The binder covers a helical patch on a bacterial sulfurtransferase, where aromatic and aliphatic side chains lie between a cluster of acidic residues and a cluster of basic ones. The binder is a 79-residue minibinder that meets this surface mainly through its second helix.

The target sequence is: MQLELGDGKIIALSEAGWLEELGEWSEEVAHGIAVNEKLEALTPEHWDIINTARDYFEEFGTVAEPRVFSKIMKKKYGADRSSSKYIYALFPYGLIKSANKIAGLPRPKGCS

The starting binder sequence is: SWDEAVRLAREDFRRGFEELNRRYGLSQELRDAPEVAYFLGLLKLKEGERRGLPPEEVAREVIRDQRAALEEVRRAAAQ

Predicted complex (target, then binder):
């Protein structure tokens, strides 16, 4: 599976739509994955979640568990922007299967 | 320098967190709050650099906040 960027560069995705080369991520790549995931646009609220997830991975080398991520979002943006309900309203398959995929993070074990 | 500010905050937190973990054997639930405070402190440093704030002042604020979180956990662990 692949994405073609505006400059003609081809980005490899897995069959499940995950970025294969993590260093190739960009906002354009995120947009392409979001279209595959049936999102029309990435709003500032989407980017808050995407950037937070990427910052976490950059610092710790692992993907944040939903419990920890929710606590981060609560401290950073408040309780109204930290619930699973809030995240599912923005990302149809939630943090793990939707937001992290768009953020170009590694697919978690046990996730197809 | 922003590199030094980040290094100082990371080292200060690591020393304090490792000592608490060693001394009390923190449960996962008790480790969550310090981890969140640590991560948020690093984000504050990134934002301070983006805004052109003084790196030493931001680092002091971050270290203060992270140490407060560790102290709260220490009190909870010591009961």

All structures and binding outcomes here are computed predictions, with no experiment behind them. Each round alters the best design so far and is compared with it.

The binder's D32 forms salt bridges with the target's R67 and K71 and rests against K71. Does D32->W bring about stronger binding than the starting design has?

No, predicted binding weakens. The variant cannot be placed reliably on the target, but a likely cause is the loss of a negative charge beside these positive side chains.

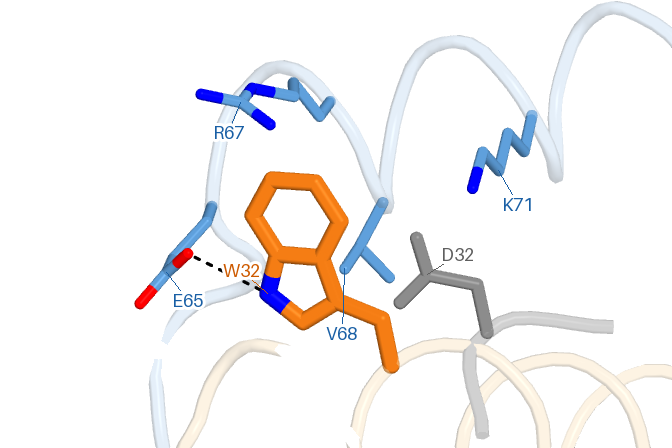
D32->W near target residues E65, R67, V68 and K71, with the old side chain gray, the new one orange and the target's residues blue. Each close-up shows one of several predicted models, with close polar atoms joined by dashes; the text follows the consensus of the predictions, so the two can differ.

Along the helix from those salt bridges, the binder's F39 sits against the target's D55, Y56, F60 and I72. How is binding affected by making D32->S and F39->H together?

Negatively, in the prediction, and no dependable bound structure emerges. Serine removes the charge and histidine brings a smaller, more polar ring, so either change could be responsible.

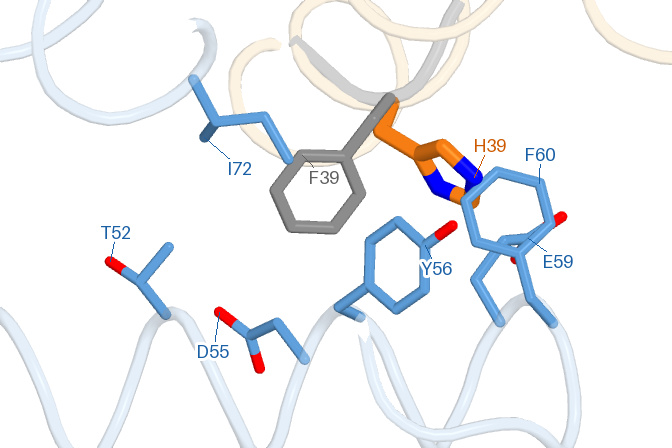
F39->H, laid onto the earlier design's pose, near target residues D55, Y56, F60 and I72.

F39->Y adds just a hydroxyl to the binder ring that meets the target's D55, Y56, F60 and I72. True or false: this would impair recognition of the target?

True, recognition is predicted to suffer. The tyrosine's contacts are uncertain, though its hydroxyl may be hard to fit or to satisfy among largely nonpolar neighbours.

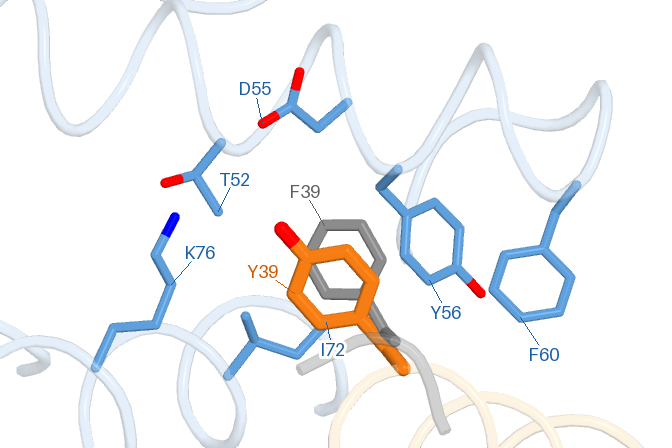
F39->Y among target residues D55, Y56, F60, I72 and K76.

Does F39->R, which puts a long, charged binder side chain where the ring touches the target's D55, Y56, F60 and I72, give stronger binding?

No, modelled binding weakens, and the binder has no clear placement. Arginine could in principle pair with the target's D55, but burying its charge probably costs more than that would repay.

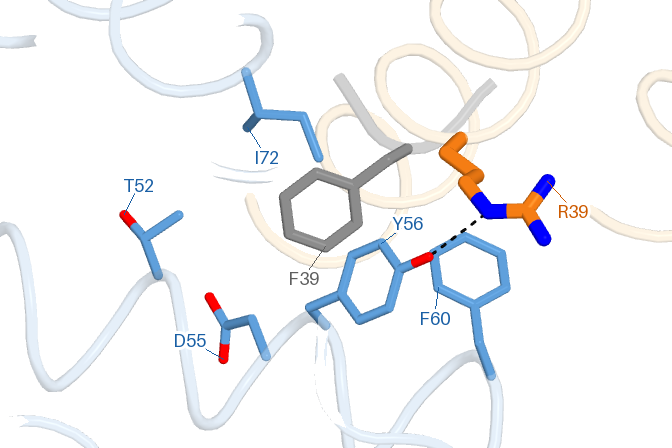
F39->R among target residues T52, D55, Y56, F60 and I72.

The binder's E35, on the second helix, has no steady contact with the target. How is binding affected by E35->L?

Positively: predicted binding improves, and E35->L is carried forward in the best design so far. The leucine only grazes the target's F60, so the benefit may come as much from removing a charge beside a nonpolar patch as from new packing.

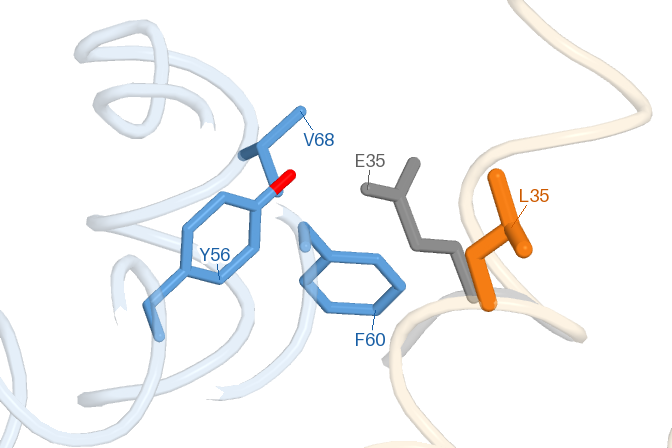
E35->L near target residues Y56, F60 and V68.

F39->N swaps the binder's ring for a small amide against the target's D55, Y56, F60 and I72. Would recognition be impaired, hold steady or improve?

It would be greatly impaired, by the prediction, with no trustworthy picture of the complex. Asparagine is probably both too short and too polar to stand in for the ring.

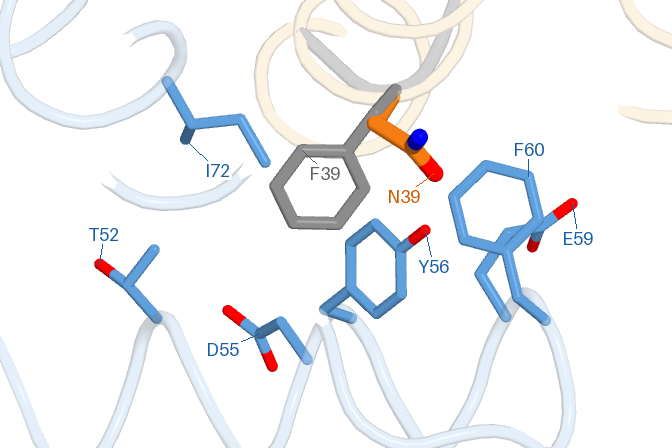
F39->N, laid onto the earlier design's pose, near target residues D55, Y56, F60 and I72.

In the best design so far, the binder's Y38 lies against the target's F60 and hydrogen-bonds to its E59. Does Y38->R strengthen binding?

No, computed binding weakens. Arginine forms a salt bridge with the target's E59 and still touches F60, but the binder's L43 loses contact with the target's D55. The new charge pair may not make up for the loss of ring-to-ring packing.

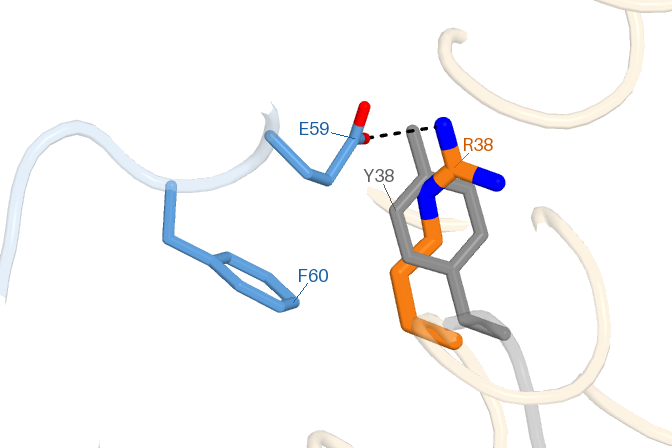
Y38->R beside target residues E59 and F60.

Farther along the second helix, the binder's K46 makes a salt bridge with the target's D55. What does K46->N do to binding?

It weakens predicted binding sharply, leaving the bound arrangement in doubt. Short, neutral asparagine presumably lacks both the reach and the charge to engage this acidic part of the target.

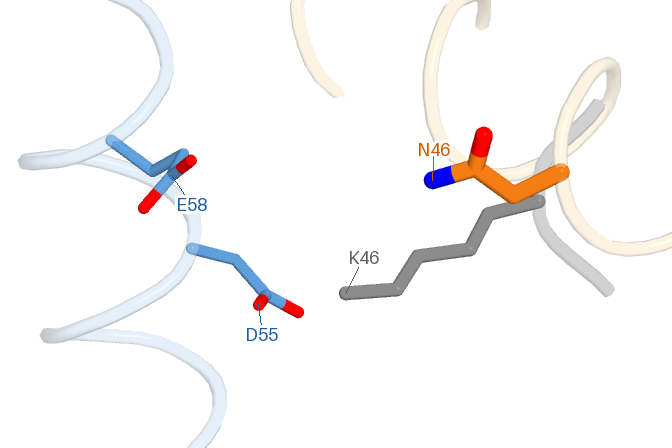
K46->N beside target residues D55 and E58.

Y38->M replaces the binder tyrosine that touches the target's F60 and hydrogen-bonds to its E59. Is it true or false that this would hinder recognition?

True, modelled recognition is poorer. Methionine keeps contact with the target's F60 but makes no hydrogen bond to E59, and a flexible chain may cover F60 less well than a flat ring does.

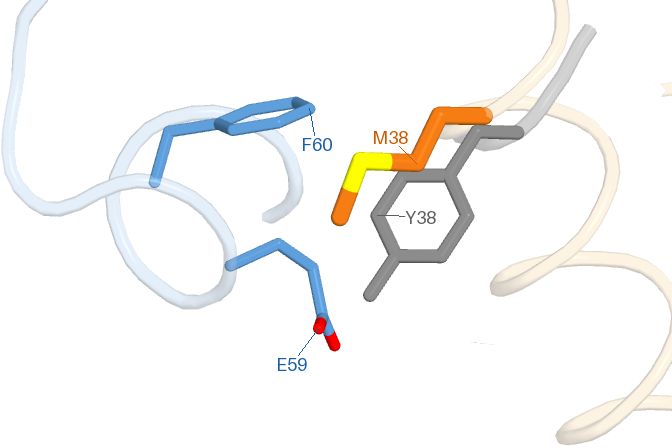
Y38->M beside target residues E59 and F60.

Neither P34 nor E49, both on the binder's second helix, touches the target steadily. How is binding affected by P34->A together with E49->R?

Very positively: predicted binding is far better, and both changes are kept. Neither new residue makes a steady contact, although the binder's L35 now settles against the target's F60. The contacts alone hardly explain so large a gain. Alanine may favour a more regular helix than proline, and arginine may improve the charge balance, but their contributions cannot be separated.

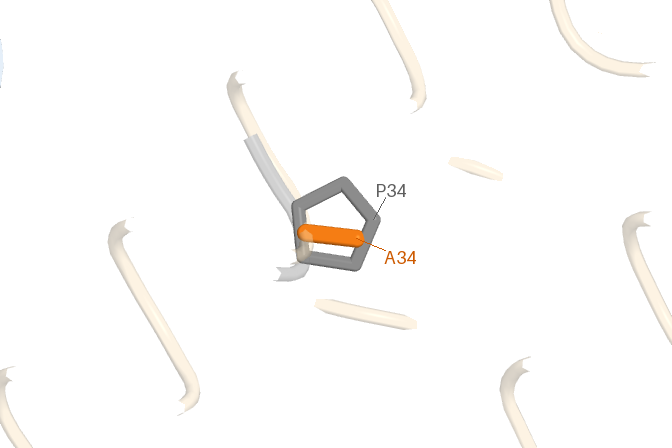
P34->A on the binder, with no target residue close enough to be drawn.

The binder's L40 now rests against the target's K75. Does L40->F bring about stronger binding than that of the best design so far?

Yes, stronger binding is predicted, and the change is carried forward. The ring reaches the target's I72 and K76 as well as K75, probably covering more of the isoleucine and the lysines' hydrocarbon stems. Elsewhere, the binder's R10 gains a hydrogen bond to the backbone of the target's E59, while the binder's D32 and L35 gain packing against the target's R67 and V68, respectively. In exchange, the binder's V36 eases away from the target's K71 and I72, and the binder's Y38 loses its hydrogen bond.

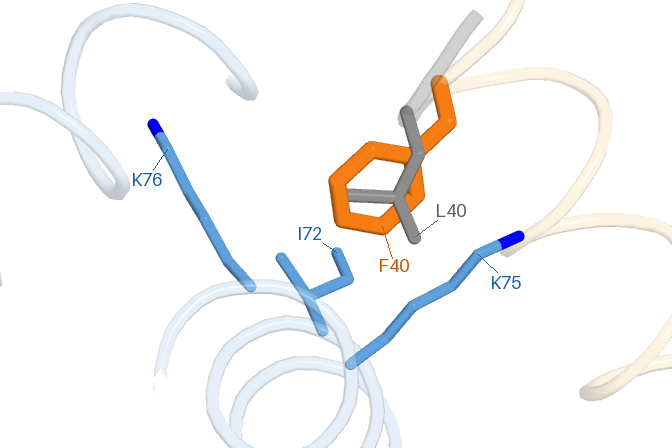
L40->F beside target residues I72, K75 and K76.

F39->M keeps the binder nonpolar where it meets the target's D55, Y56, F60 and I72. True or false: recognition would hold steady?

False, it is expected to fall steeply. Methionine touches the target's Y56, F60 and I72, with E59 in place of D55. Among other shifts, the binder's F40 loses the target's I72, and the binder's R10 loses its backbone hydrogen bond. The site seems to need the ring's shape as well as its oily character.

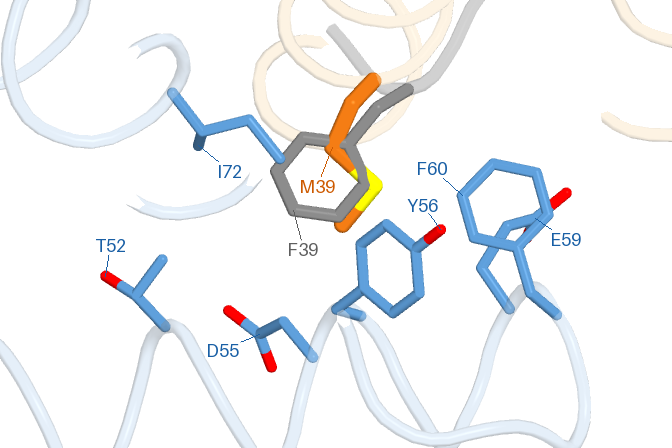
F39->M among target residues D55, Y56, E59, F60 and I72.

The binder's F40 lies across the target's I72, K75 and K76. Does F40->R make binding stronger?

No, predicted binding becomes far weaker, and the variant finds no convincing position on the target. Arginine probably gives up nonpolar packing while bringing a positive charge close to the lysines.

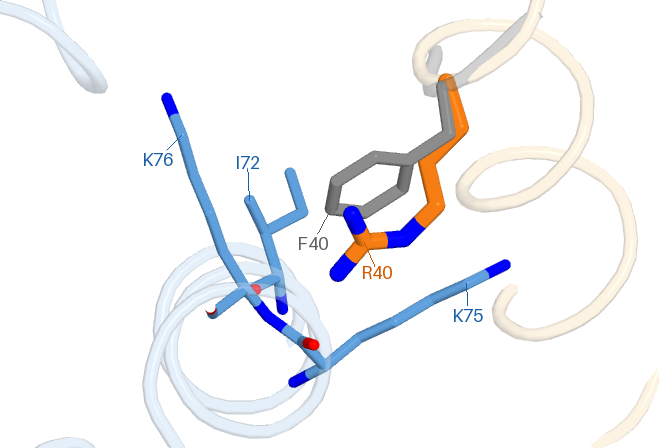
F40->R, laid onto the earlier design's pose, beside target residues I72, K75 and K76.

The binder's F39 touches the target's D55, Y56, F60 and I72, and a turn away the binder's L42 touches the target's E59 and F60. How does binding respond to F39->L with L42->F?

Very negatively, as modelled. The new leucine meets the target's Y56, E59, F60 and I72, while the new phenylalanine meets E58 and E59 and has no contact with F60. The binder's R10 again loses its backbone hydrogen bond. Moving the ring toward acidic neighbours looks like a poor trade, though this round cannot divide the blame.

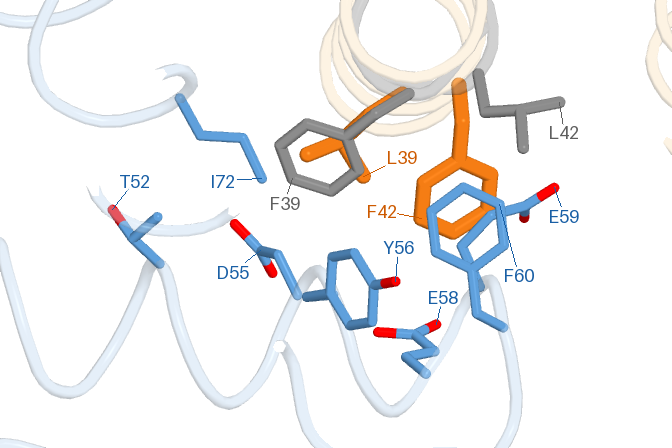
F39->L and L42->F near target residues D55, Y56, E58, E59, F60 and I72.

The binder's V36 only brushes the target's K71, I72 and K75, while the binder's F39 sits against the target's D55, Y56, F60 and I72. True or false: V36->E with F39->E would impair recognition?

True, and severely so in the prediction, which yields no reliable complex. A charge replacing the ring near the target's acidic D55 is a plausible cause, but the effect of V36->E alone is unknown.

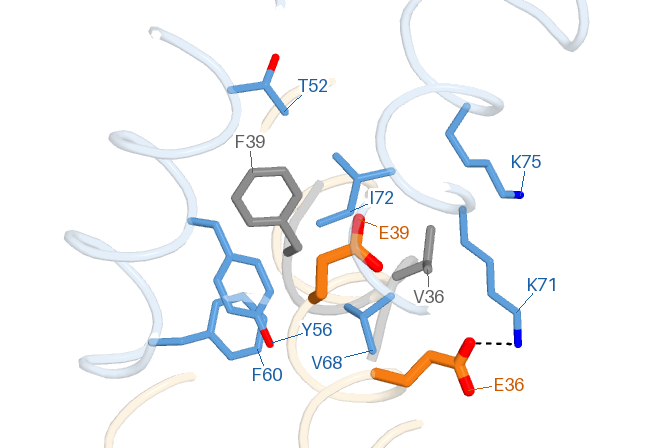
V36->E and F39->E near target residues Y56, F60, V68, K71, I72 and K75.

Early in the second helix, the binder's Q28 leans on the target's R67. Does Q28->R lead to stronger binding?

No, computed binding is much weaker. The new arginine still touches the target's R67, but this puts like charges close together, and their repulsion probably accounts for the loss.

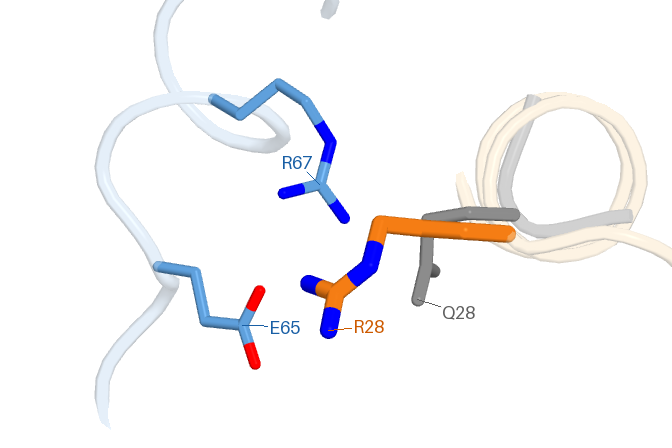
Q28->R beside target residues E65 and R67.

How is binding affected by F39->L on its own, where the binder's ring meets the target's D55, Y56, F60 and I72?

Very negatively, according to the prediction, and the leucine's contacts cannot be assigned with confidence. This change is therefore damaging even without L42->F. As with methionine, a nonpolar side chain with no ring appears to fit the site poorly.

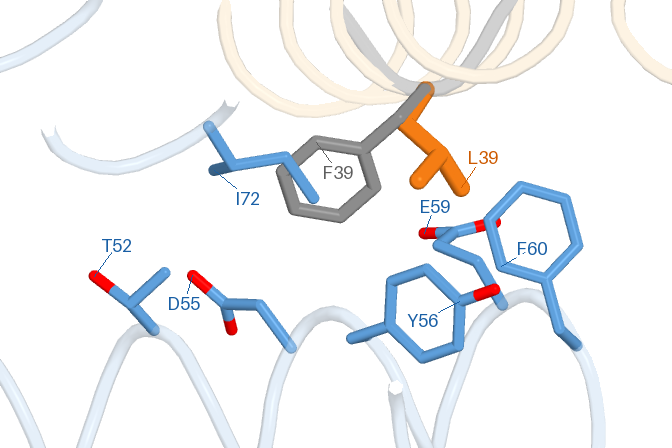
F39->L, laid onto the earlier design's pose, near target residues D55, Y56, F60 and I72.

Y38->A trims the binder side chain resting on the target's F60 to a methyl group. True or false: recognition would improve?

False, predicted recognition declines. Alanine still touches the target's F60, but the binder's L42 no longer does. The binder's L35 also loses the target's V68, and its R10 loses the backbone hydrogen bond, although its L43 gains the target's K76. The tyrosine ring may help to seat its neighbours.

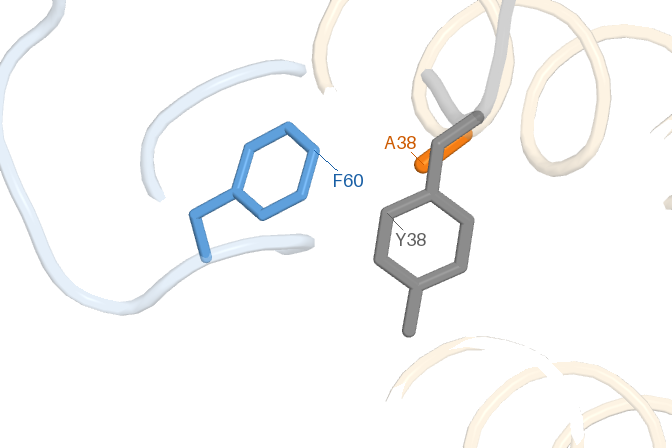
Y38->A beside target residue F60.

From the first helix, the binder's R10 holds the target's E59 by a salt bridge and a backbone hydrogen bond, while the binder's Y38 lies on the target's F60. Do R10->M and Y38->R together strengthen binding?

No, predicted binding weakens greatly. Methionine makes no steady contact, and the new arginine touches the target's F60 without pairing with E59. The binder's D32 also loses its salt bridge to the target's K71. Losing these charge pairs probably matters, but Y38->R was unfavourable alone in an earlier design, so both changes may contribute.

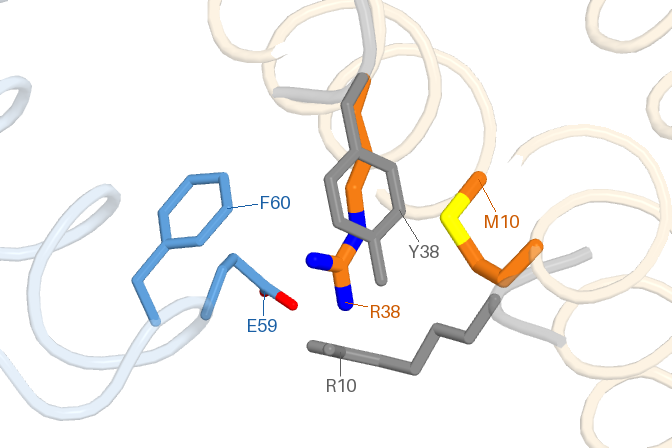
R10->M and Y38->R near target residues E59 and F60.

The best design overall carries P34->A, E35->L, L40->F and E49->R. It is predicted to bind far better than the starting design, with a confidently modelled interface.

Its sequence is: SWDEAVRLAREDFRRGFEELNRRYGLSQELRDAALVAYFFGLLKLKEGRRRGLPPEEVAREVIRDQRAALEEVRRAAAQ

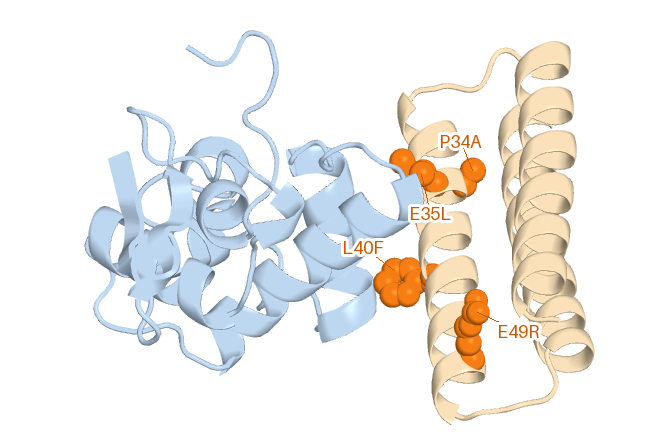
The whole final complex, with the target pale blue, the binder pale orange and the side chains that differ from the start shown as orange spheres.

What, then, does this target want from a binder?

The predictions favour a nonpolar helix face centred on phenylalanine at binder position 39, against the target's D55, Y56, F60 and I72. Around it they favour leucine at 35 against the target's F60 and V68, tyrosine at 38 against its F60, and phenylalanine at 40 across its I72, K75 and K76. The binder's L42 and L43 extend this face, though neither is varied alone. Its A34 and R49 are favoured as a pair, despite making no steady contact.

At the edges, the predictions favour complementary charges: the binder's D32 facing the target's R67 and K71, the binder's R10 facing the target's E59, and the binder's K46 facing the target's D55 and E58. They argue against removing those charges, placing arginine at binder positions 28 or 40 beside the target's basic residues, giving up the ring at 38, or replacing the binder's F39, even with something as similar as tyrosine, leucine or methionine.